# Tuning a nanobody against a DUF1492 protein

The target is a DUF1492 domain-containing protein from Bacillales.

Target sequence: MNWLKGYWELEEEIATSEKKLKQLQGDPSIQILESFIEEKKNTKTELVELVSTFKWLGNVILKLKYIDGMTLENIAAHLGFSASYIYKKHAELMNTMKGEVN

Starting nanobody, numbered sequentially along the chain: QVQLQESGGGLVQAGGSLRLSCAVSGSVSSINIIDWYRQAPGKQRELVASLLKTGITNYADSVKGRFTITRDNAKNTVYLQMNSLKPEDTAVYYCHAFEVDDDNDGTEYHYWGQGTQVTVSS

Folding the sequences together gives this model.
């Protein structure tokens, strides 16, 4: 199962719903939206307990690649992983981000 | 297999210091990351500090400048030095290890210790 895809989907859903909540003014459906947000936050909490190491590592790889401009081979050496693993992990991160756009 | 045993928890006054130890045994040379997590009652487990085998560290914002993660390779032990402790640091602290098995298509393994209680009194 792709835990990172599920996590980013929940993050986006919460952020979108919270933005919508701030736009509502006097709407009777506010309680329903608040309950939906709370439920999604609880689900996110359970996922974070299971996958938090993956989020941190993925974020470091993306920063080193796209902010610091490192090659994936140099990232692997820098972090102490095989190049093969870093190529695979980077591909997984890109596919998760692509799936979120769809 | 990798086994992790935490120690060094206890009761300490606010402003005090404590050093946690995580003794690592088994196939230790394959471990890529050793971290500390903590979980307060009724809260989710959160990452506190990470140490990569290359020496790179990362810290949660809430502990930066107060906590330090280090390693003694001769003893296969990772330490969490906790200074300027606050009541908010009260939690069970868990050692965690992350390993990638390159011989098995990059399979990822997670190992957890049983935890050590840290209680910070005001």

All structures and binding outcomes here are computed predictions, not measurements.

## Mutant 1: Asn32Leu, Leu52Val, Phe98Ser

Binder Asn32 hydrogen-bonds to the target's Gly80 backbone, Leu52 touches target Trp56 and Leu79, and Phe98 meets target Phe54, Leu57 and Phe81. Do these changes undermine what the starting design does well?

Result: Yes, predicted binding suffers badly.

No reliable pose emerges. Losing a polar contact while shrinking two hydrophobic side chains probably removes too much support.

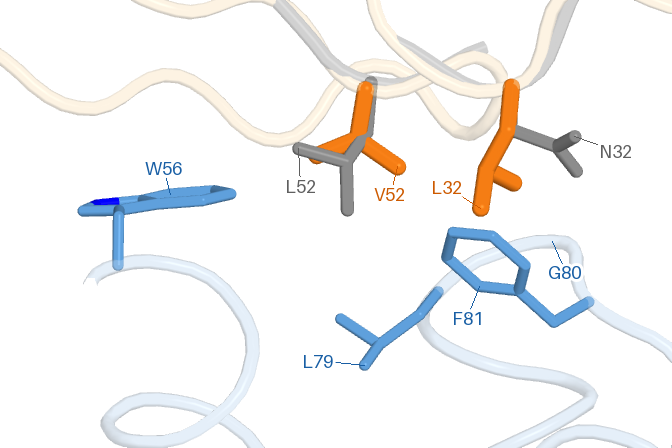
Asn32Leu and Leu52Val on the earlier pose near target Trp56, Leu79, Gly80 and Phe81, with old side chains gray, new ones orange and target residues blue. Here and below, any dashes link polar atoms that lie close in one sampled model; the description keeps to bonds found in a majority of the models.

## Mutant 2: Asn32Lys, Ile56Phe

Binder Asn32 contacts target Gly80 and Phe81, while Ile56 leans on target His78. Does this pair improve binding, or is it a liability?

Result: It's a predicted liability.

Lys32 keeps both contacts and Phe56 adds target Val60 and Leu79, though binder Lys53 stops packing against target Gly80. The contacts don't clearly explain the decline.

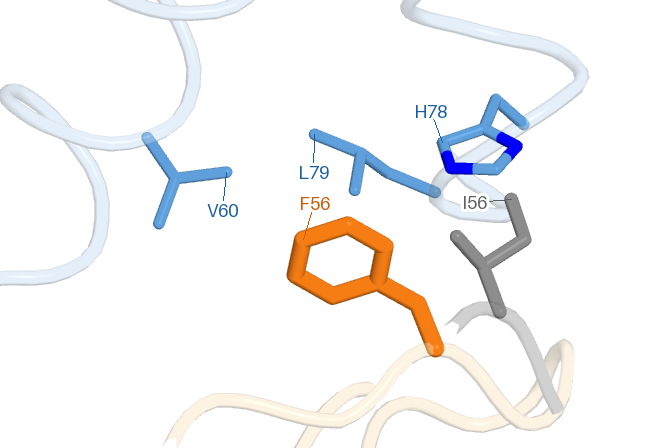
Ile56Phe beside target Val60, His78 and Leu79.

## Mutant 3: Leu52Phe, Gly106Asp

Binder Leu52 rests on target Trp56 and Leu79; Gly106 only grazes target Tyr85 and Lys88. Does binding go up, go down or stay flat?

Result: Up, by prediction. This becomes the incumbent, the design that further changes build on.

The pose shifts. Phe52 nestles among target Leu57, Val60, Leu79 and Phe81, while Asp106 meets target Tyr85 and forms a salt bridge with Lys88. Fuller hydrophobic packing, charge pairing or both could be responsible.

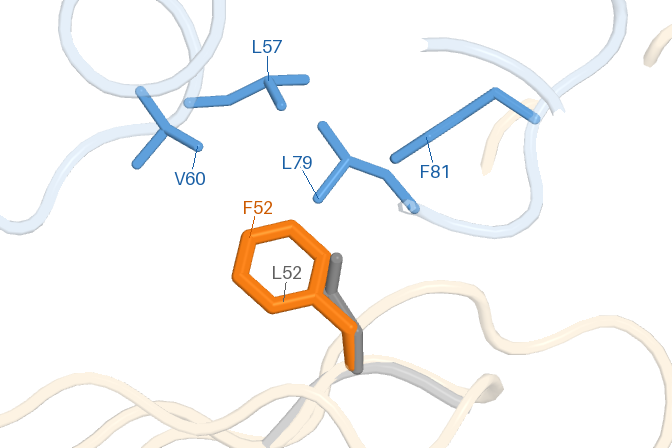
Leu52Phe among target Leu57, Val60, Leu79 and Phe81, with the old binder laid onto the new pose.

## Mutant 4: Ile33Met, Thr54Gly, Ile56Val

Binder Ile33 touches target Phe81. Thr54 hydrogen-bonds to the backbone of target His78, a residue Ile56 also contacts. Would these changes count as affinity-maturing?

Result: Yes, predicted affinity matures, and all three carry forward.

In a shifted pose, Gly54 bonds backbone to backbone with target Leu79, Val56 touches target His78 and Leu79, and Met33 makes little contact. The binder's framework gains contacts: Tyr37 with target Thr53, Gln44 with target Val48, and Arg45 in a salt bridge with target Glu49. This reseating may explain the gain.

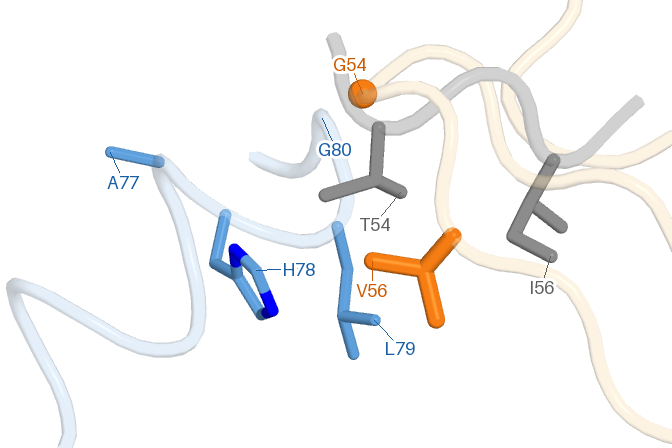
Thr54Gly and Ile56Val beside target Ala77, His78, Leu79 and Gly80.

## Mutant 5: Asn32Leu, Phe52Gln, His110Thr

Binder Asn32 bonds to target Gly80, Phe52 occupies the hydrophobic patch, and His110 touches target Leu50 and Thr53. What's the verdict: tighter, looser or the same?

Result: Far looser, as modelled.

The complex has no dependable pose. Polar glutamine plausibly suits the greasy patch poorly, though the other changes may share the blame.

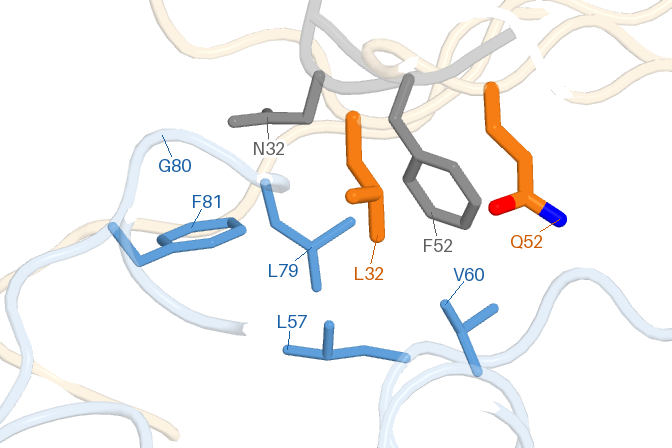
Phe52Gln and Asn32Leu near target Leu57, Val60, Leu79, Gly80 and Phe81.

## Mutant 6: Phe52Ile, Tyr59Ser, Asp105Asn

Binder Phe52 covers the hydrophobic patch, Tyr59 brushes target Trp56, and Asp105 pairs with target Lys88. Would these changes make binding worse or better?

Result: Worse, the prediction says.

Ile52 picks up target Trp56 but misses Leu57 and Phe81, and neutral Asn105 gives up the salt bridge. Either loss could matter.

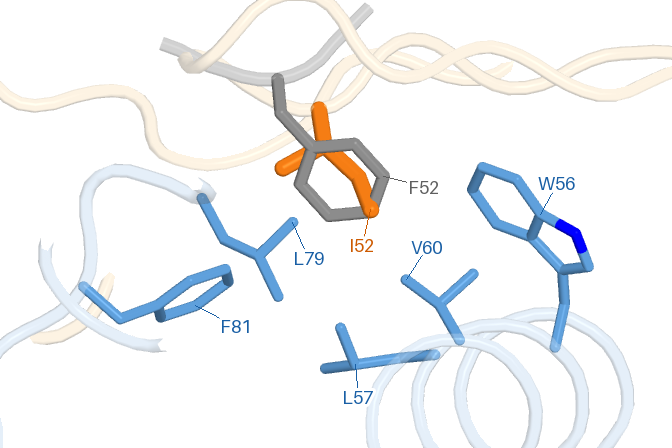
Phe52Ile among target Trp56, Leu57, Val60, Leu79 and Phe81.

## Mutant 7: Phe52Ile, Val56Leu

Binder Phe52 spans target Leu57, Val60, Leu79 and Phe81; Val56 sits against target His78 and Leu79. Does this pair undermine the incumbent's strengths?

Result: Yes, predicted binding falls sharply.

Ile52 reaches only target Trp56 and Leu79, while Leu56 moves to target Trp56 and Val60. Both remain hydrophobic, suggesting that shape matters too.

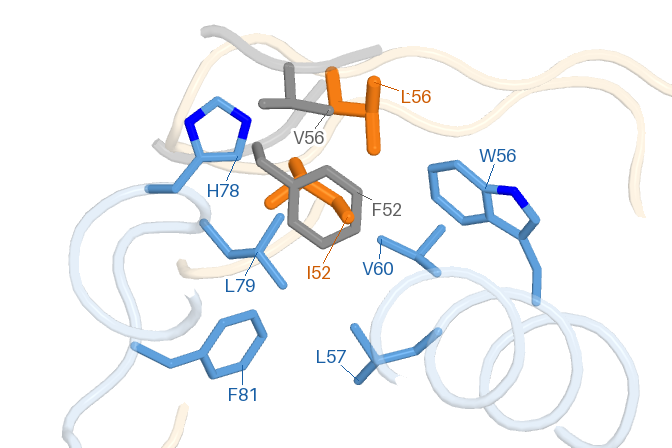
Phe52Ile and Val56Leu near target Trp56, Val60, His78 and Leu79.

## Mutant 8: Phe52Ile, Val56Ile, Asn58Asp

Alongside binder Phe52 on the hydrophobic patch, Val56 contacts target His78 and Leu79, and Asn58 contacts target Trp56 and Val60. Is this trio an improvement or a liability?

Result: A severe predicted liability.

No trustworthy pose is found. Removing the ring while placing a charge beside nonpolar residues is a plausible cause.

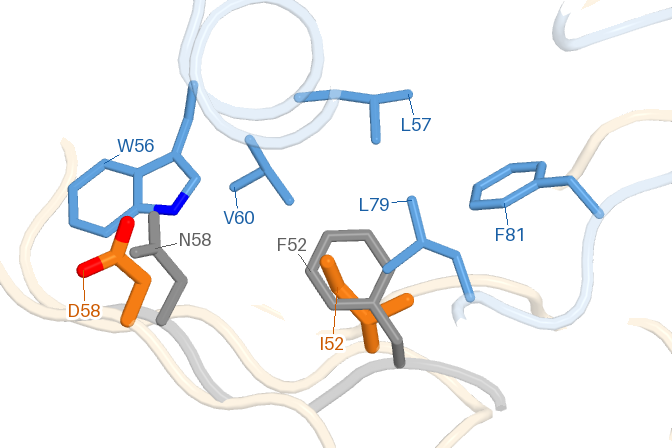
Phe52Ile and Asn58Asp near target Trp56, Leu57, Val60 and Phe81.

## Mutant 9: Phe52Trp, Lys53Arg

Binder Phe52 presses on target Leu79 and its hydrophobic neighbors, while Lys53 shares a backbone hydrogen bond with that leucine. Is binding up, down or flat?

Result: Steeply down, by prediction.

Trp52 loses target Val60, and Arg53 touches target Gly80. The pose shifts, breaking framework contacts with target Val48, Glu49 and Thr53. Tryptophan may be too bulky here.

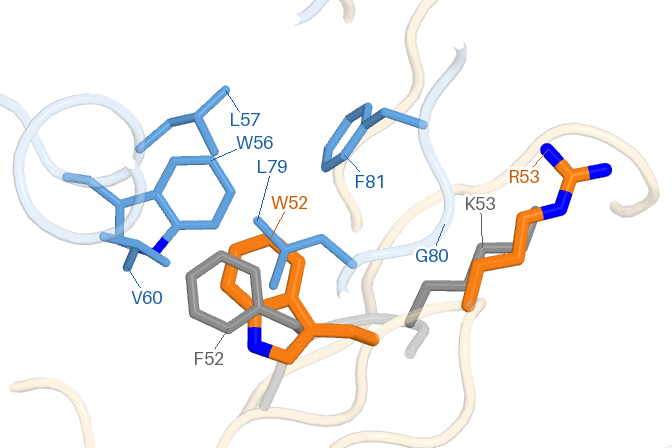
Phe52Trp and Lys53Arg near target Leu57, Val60, Leu79, Gly80 and Phe81.

## Mutant 10: Asn58Trp, Tyr59Met, His110Asn

Binder Asn58 lies against target Trp56 and Val60, Tyr59 skims that tryptophan, and His110 meets target Leu50 and Thr53. Would these changes mature affinity?

Result: No, predicted affinity erodes.

Trp58 keeps only target Trp56, and Met59 has no lasting contact. Asn110 hydrogen-bonds to target Thr53, but binder Tyr37 loses its own bond there. That exchange probably fails to repay the lost packing.

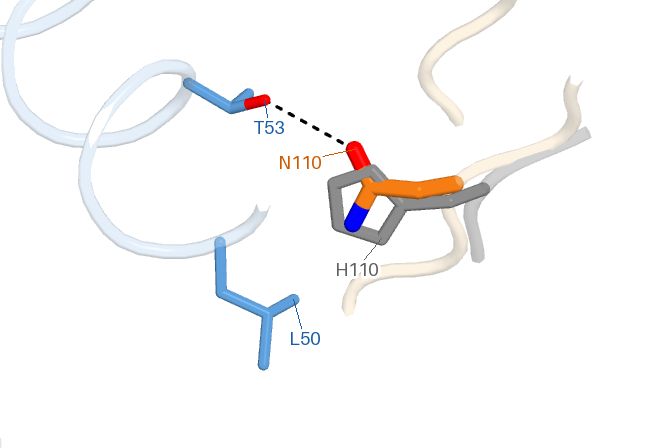
His110Asn beside target Leu50 and Thr53.

## Mutant 11: Gly54Thr, Phe98Leu, Asp106Gly

Binder Gly54 bonds to target Leu79, Phe98 touches target Thr53, Phe81 and Tyr85, and Asp106 pairs with target Lys88. Tighter, looser or the same?

Result: Looser, as computed.

Thr54 regains its bond to target His78. However, Leu98 contacts only target Trp56 and Phe81, and Gly106 cannot form a salt bridge. Both loosen their hold on target Tyr85, which likely contributes.

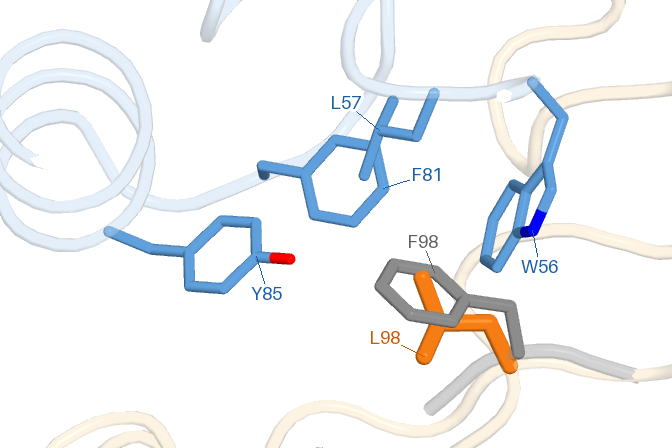
Phe98Leu near target Trp56, Leu57, Phe81 and Tyr85, with the old binder laid onto the new pose.

## Mutant 12: Tyr59Ala, Phe98Val

Binder Tyr59 scarcely reaches target Trp56, whereas Phe98 lies against target Thr53, Phe81 and Tyr85. Would shrinking both make binding worse or better?

Result: Much worse, in the prediction.

Ala59 stays peripheral, and Val98 merely grazes target Thr53. The missing Phe98 ring is the likelier cause, though neither change is tested alone.

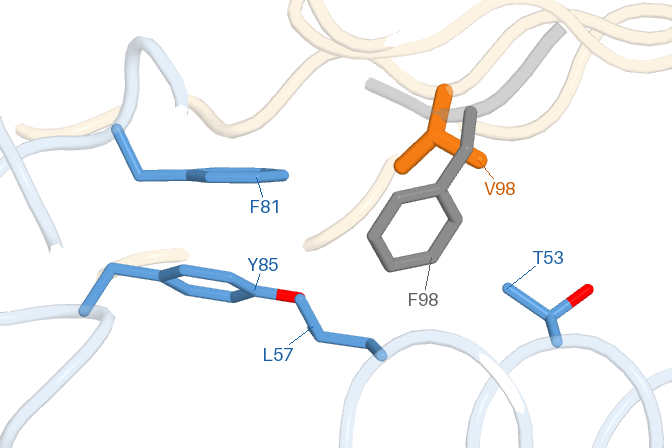
Phe98Val near target Thr53, Leu57, Phe81 and Tyr85.

## Mutant 13: Asn58Gly, Asp102Trp

Binder Asn58 touches target Trp56 and Val60; Asp102 hydrogen-bonds to target Ser82. Do these changes undermine the incumbent?

Result: Yes, modelled binding weakens.

Trp102 spreads over target Phe81, Ser82 and Tyr85 without the hydrogen bond, Gly58 makes little contact, and binder Asp105 loses its salt bridge. The added bulk apparently cannot compensate.

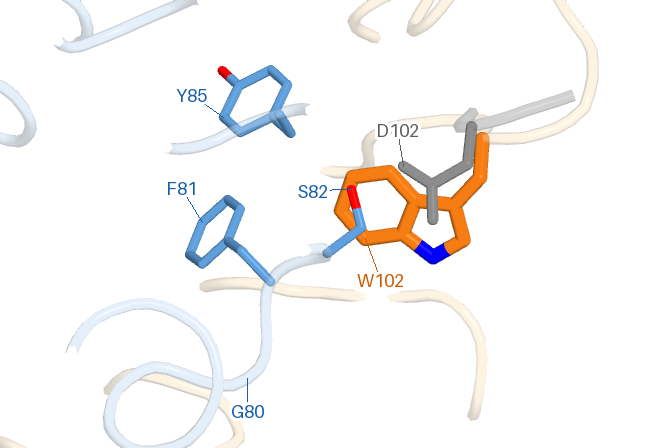
Asp102Trp beside target Gly80, Phe81, Ser82 and Tyr85.

## Mutant 14: Ile34Met, Lys53Arg, Gly54Thr

Binder Ile34 has no stable target contact, while Lys53 and Gly54 both bond to the target's Leu79 backbone. Do these changes improve binding, or are they a liability?

Result: They improve predicted binding, giving a new incumbent.

Arg53 rests on target Gly80, and Met34 still lacks a steady partner. Thr54 hydrogen-bonds to the target's His78 backbone and packs against His78 and Leu79. Its hydroxyl and methyl may suit this edge, but Thr54 and Arg53 each appear in losing mutants too, so credit is uncertain.

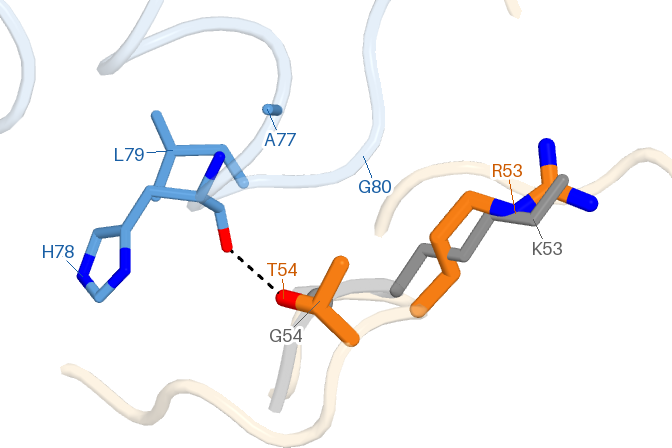
Gly54Thr and Lys53Arg beside target Ala77, His78, Leu79 and Gly80.

## Mutant 15: Ser50Glu, Val56Ala, Asp105Leu

Binder Ser50 hydrogen-bonds to target Trp56, Val56 touches target His78 and Leu79, and Asp105 pairs with target Lys88. Up, down or flat?

Result: Predicted binding goes far down.

The pose shifts. Glu50 hardly engages, Ala56 keeps only target His78, and Leu105 trades its salt bridge for packing on target Ser84, Tyr85 and Lys88. Binder Asp106 ends up near target Glu92, so repulsion may compound the lost polar bonds.

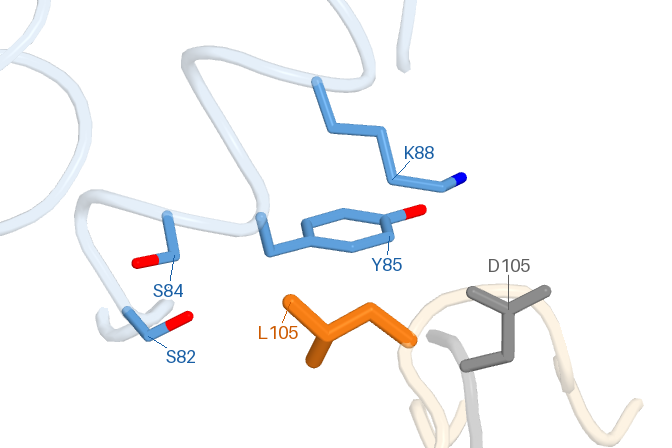
Asp105Leu near target Ser82, Ser84, Tyr85 and Lys88, with the old binder laid onto the new pose.

## Mutant 16: Phe52Leu, Phe98Leu

Both binder rings touch target Phe81. Phe52 also reaches target Leu57, Val60 and Leu79, and Phe98 reaches target Thr53 and Tyr85. Would two leucines mature affinity?

Result: No, predicted affinity erodes heavily.

Leu52 exchanges target Leu57 and Val60 for Trp56, and Leu98 retains only target Phe81. Leucine seems unable to match the rings' reach.

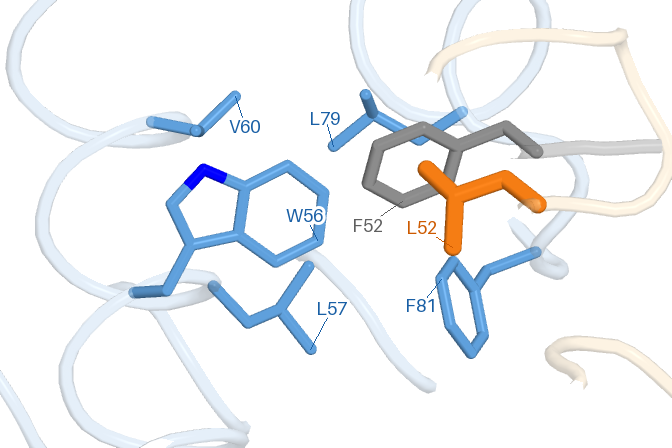
Phe52Leu among target Trp56, Leu57, Val60, Leu79 and Phe81.

## The final design

Mutant 14 is the best overall, with far better predicted binding than the start and a confidently modelled interface. It carries Ile33Met, Ile34Met, Leu52Phe, Lys53Arg, Ile56Val and Gly106Asp.

Final sequence: QVQLQESGGGLVQAGGSLRLSCAVSGSVSSINMMDWYRQAPGKQRELVASLFRTGVTNYADSVKGRFTITRDNAKNTVYLQMNSLKPEDTAVYYCHAFEVDDDNDDTEYHYWGQGTQVTVSS

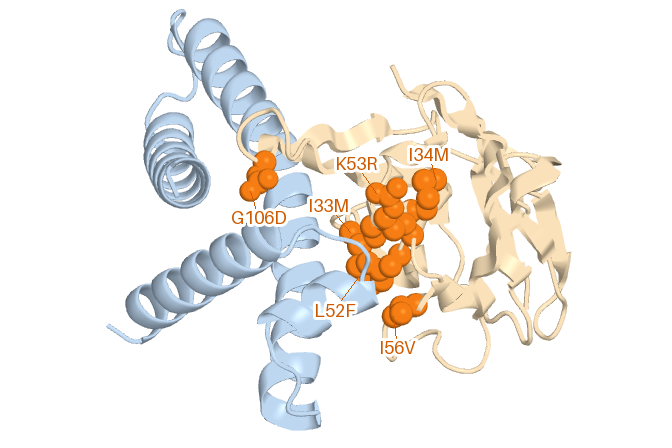
The final complex, with the target pale blue, the binder pale orange and side chains that differ from the start as orange spheres.

## What this target wants

Every mutant combines changes, so preferences at single positions are inferences.

At the center, the predictions favor phenylalanine at binder positions 52 and 98, together covering target Leu57, Val60, Leu79, Phe81 and Tyr85. Around them, they favor modest side chains: Ser50 and Asn58 against target Trp56, Val56 and probably Thr54 against target His78 and Leu79, and Asn32 bonding to target Gly80.

At the edges, they favor complementary polar groups. Binder Asp105, Asp106 and Glu108 face target Lys88 and Lys89, Asp102 bonds to target Ser82, and framework Tyr37 and Arg45 hold target Thr53 and Glu49.

The predictions argue against shrinking either central ring, enlarging position 52 to tryptophan, placing acids beside target Trp56, or removing the acids that face target Lys88.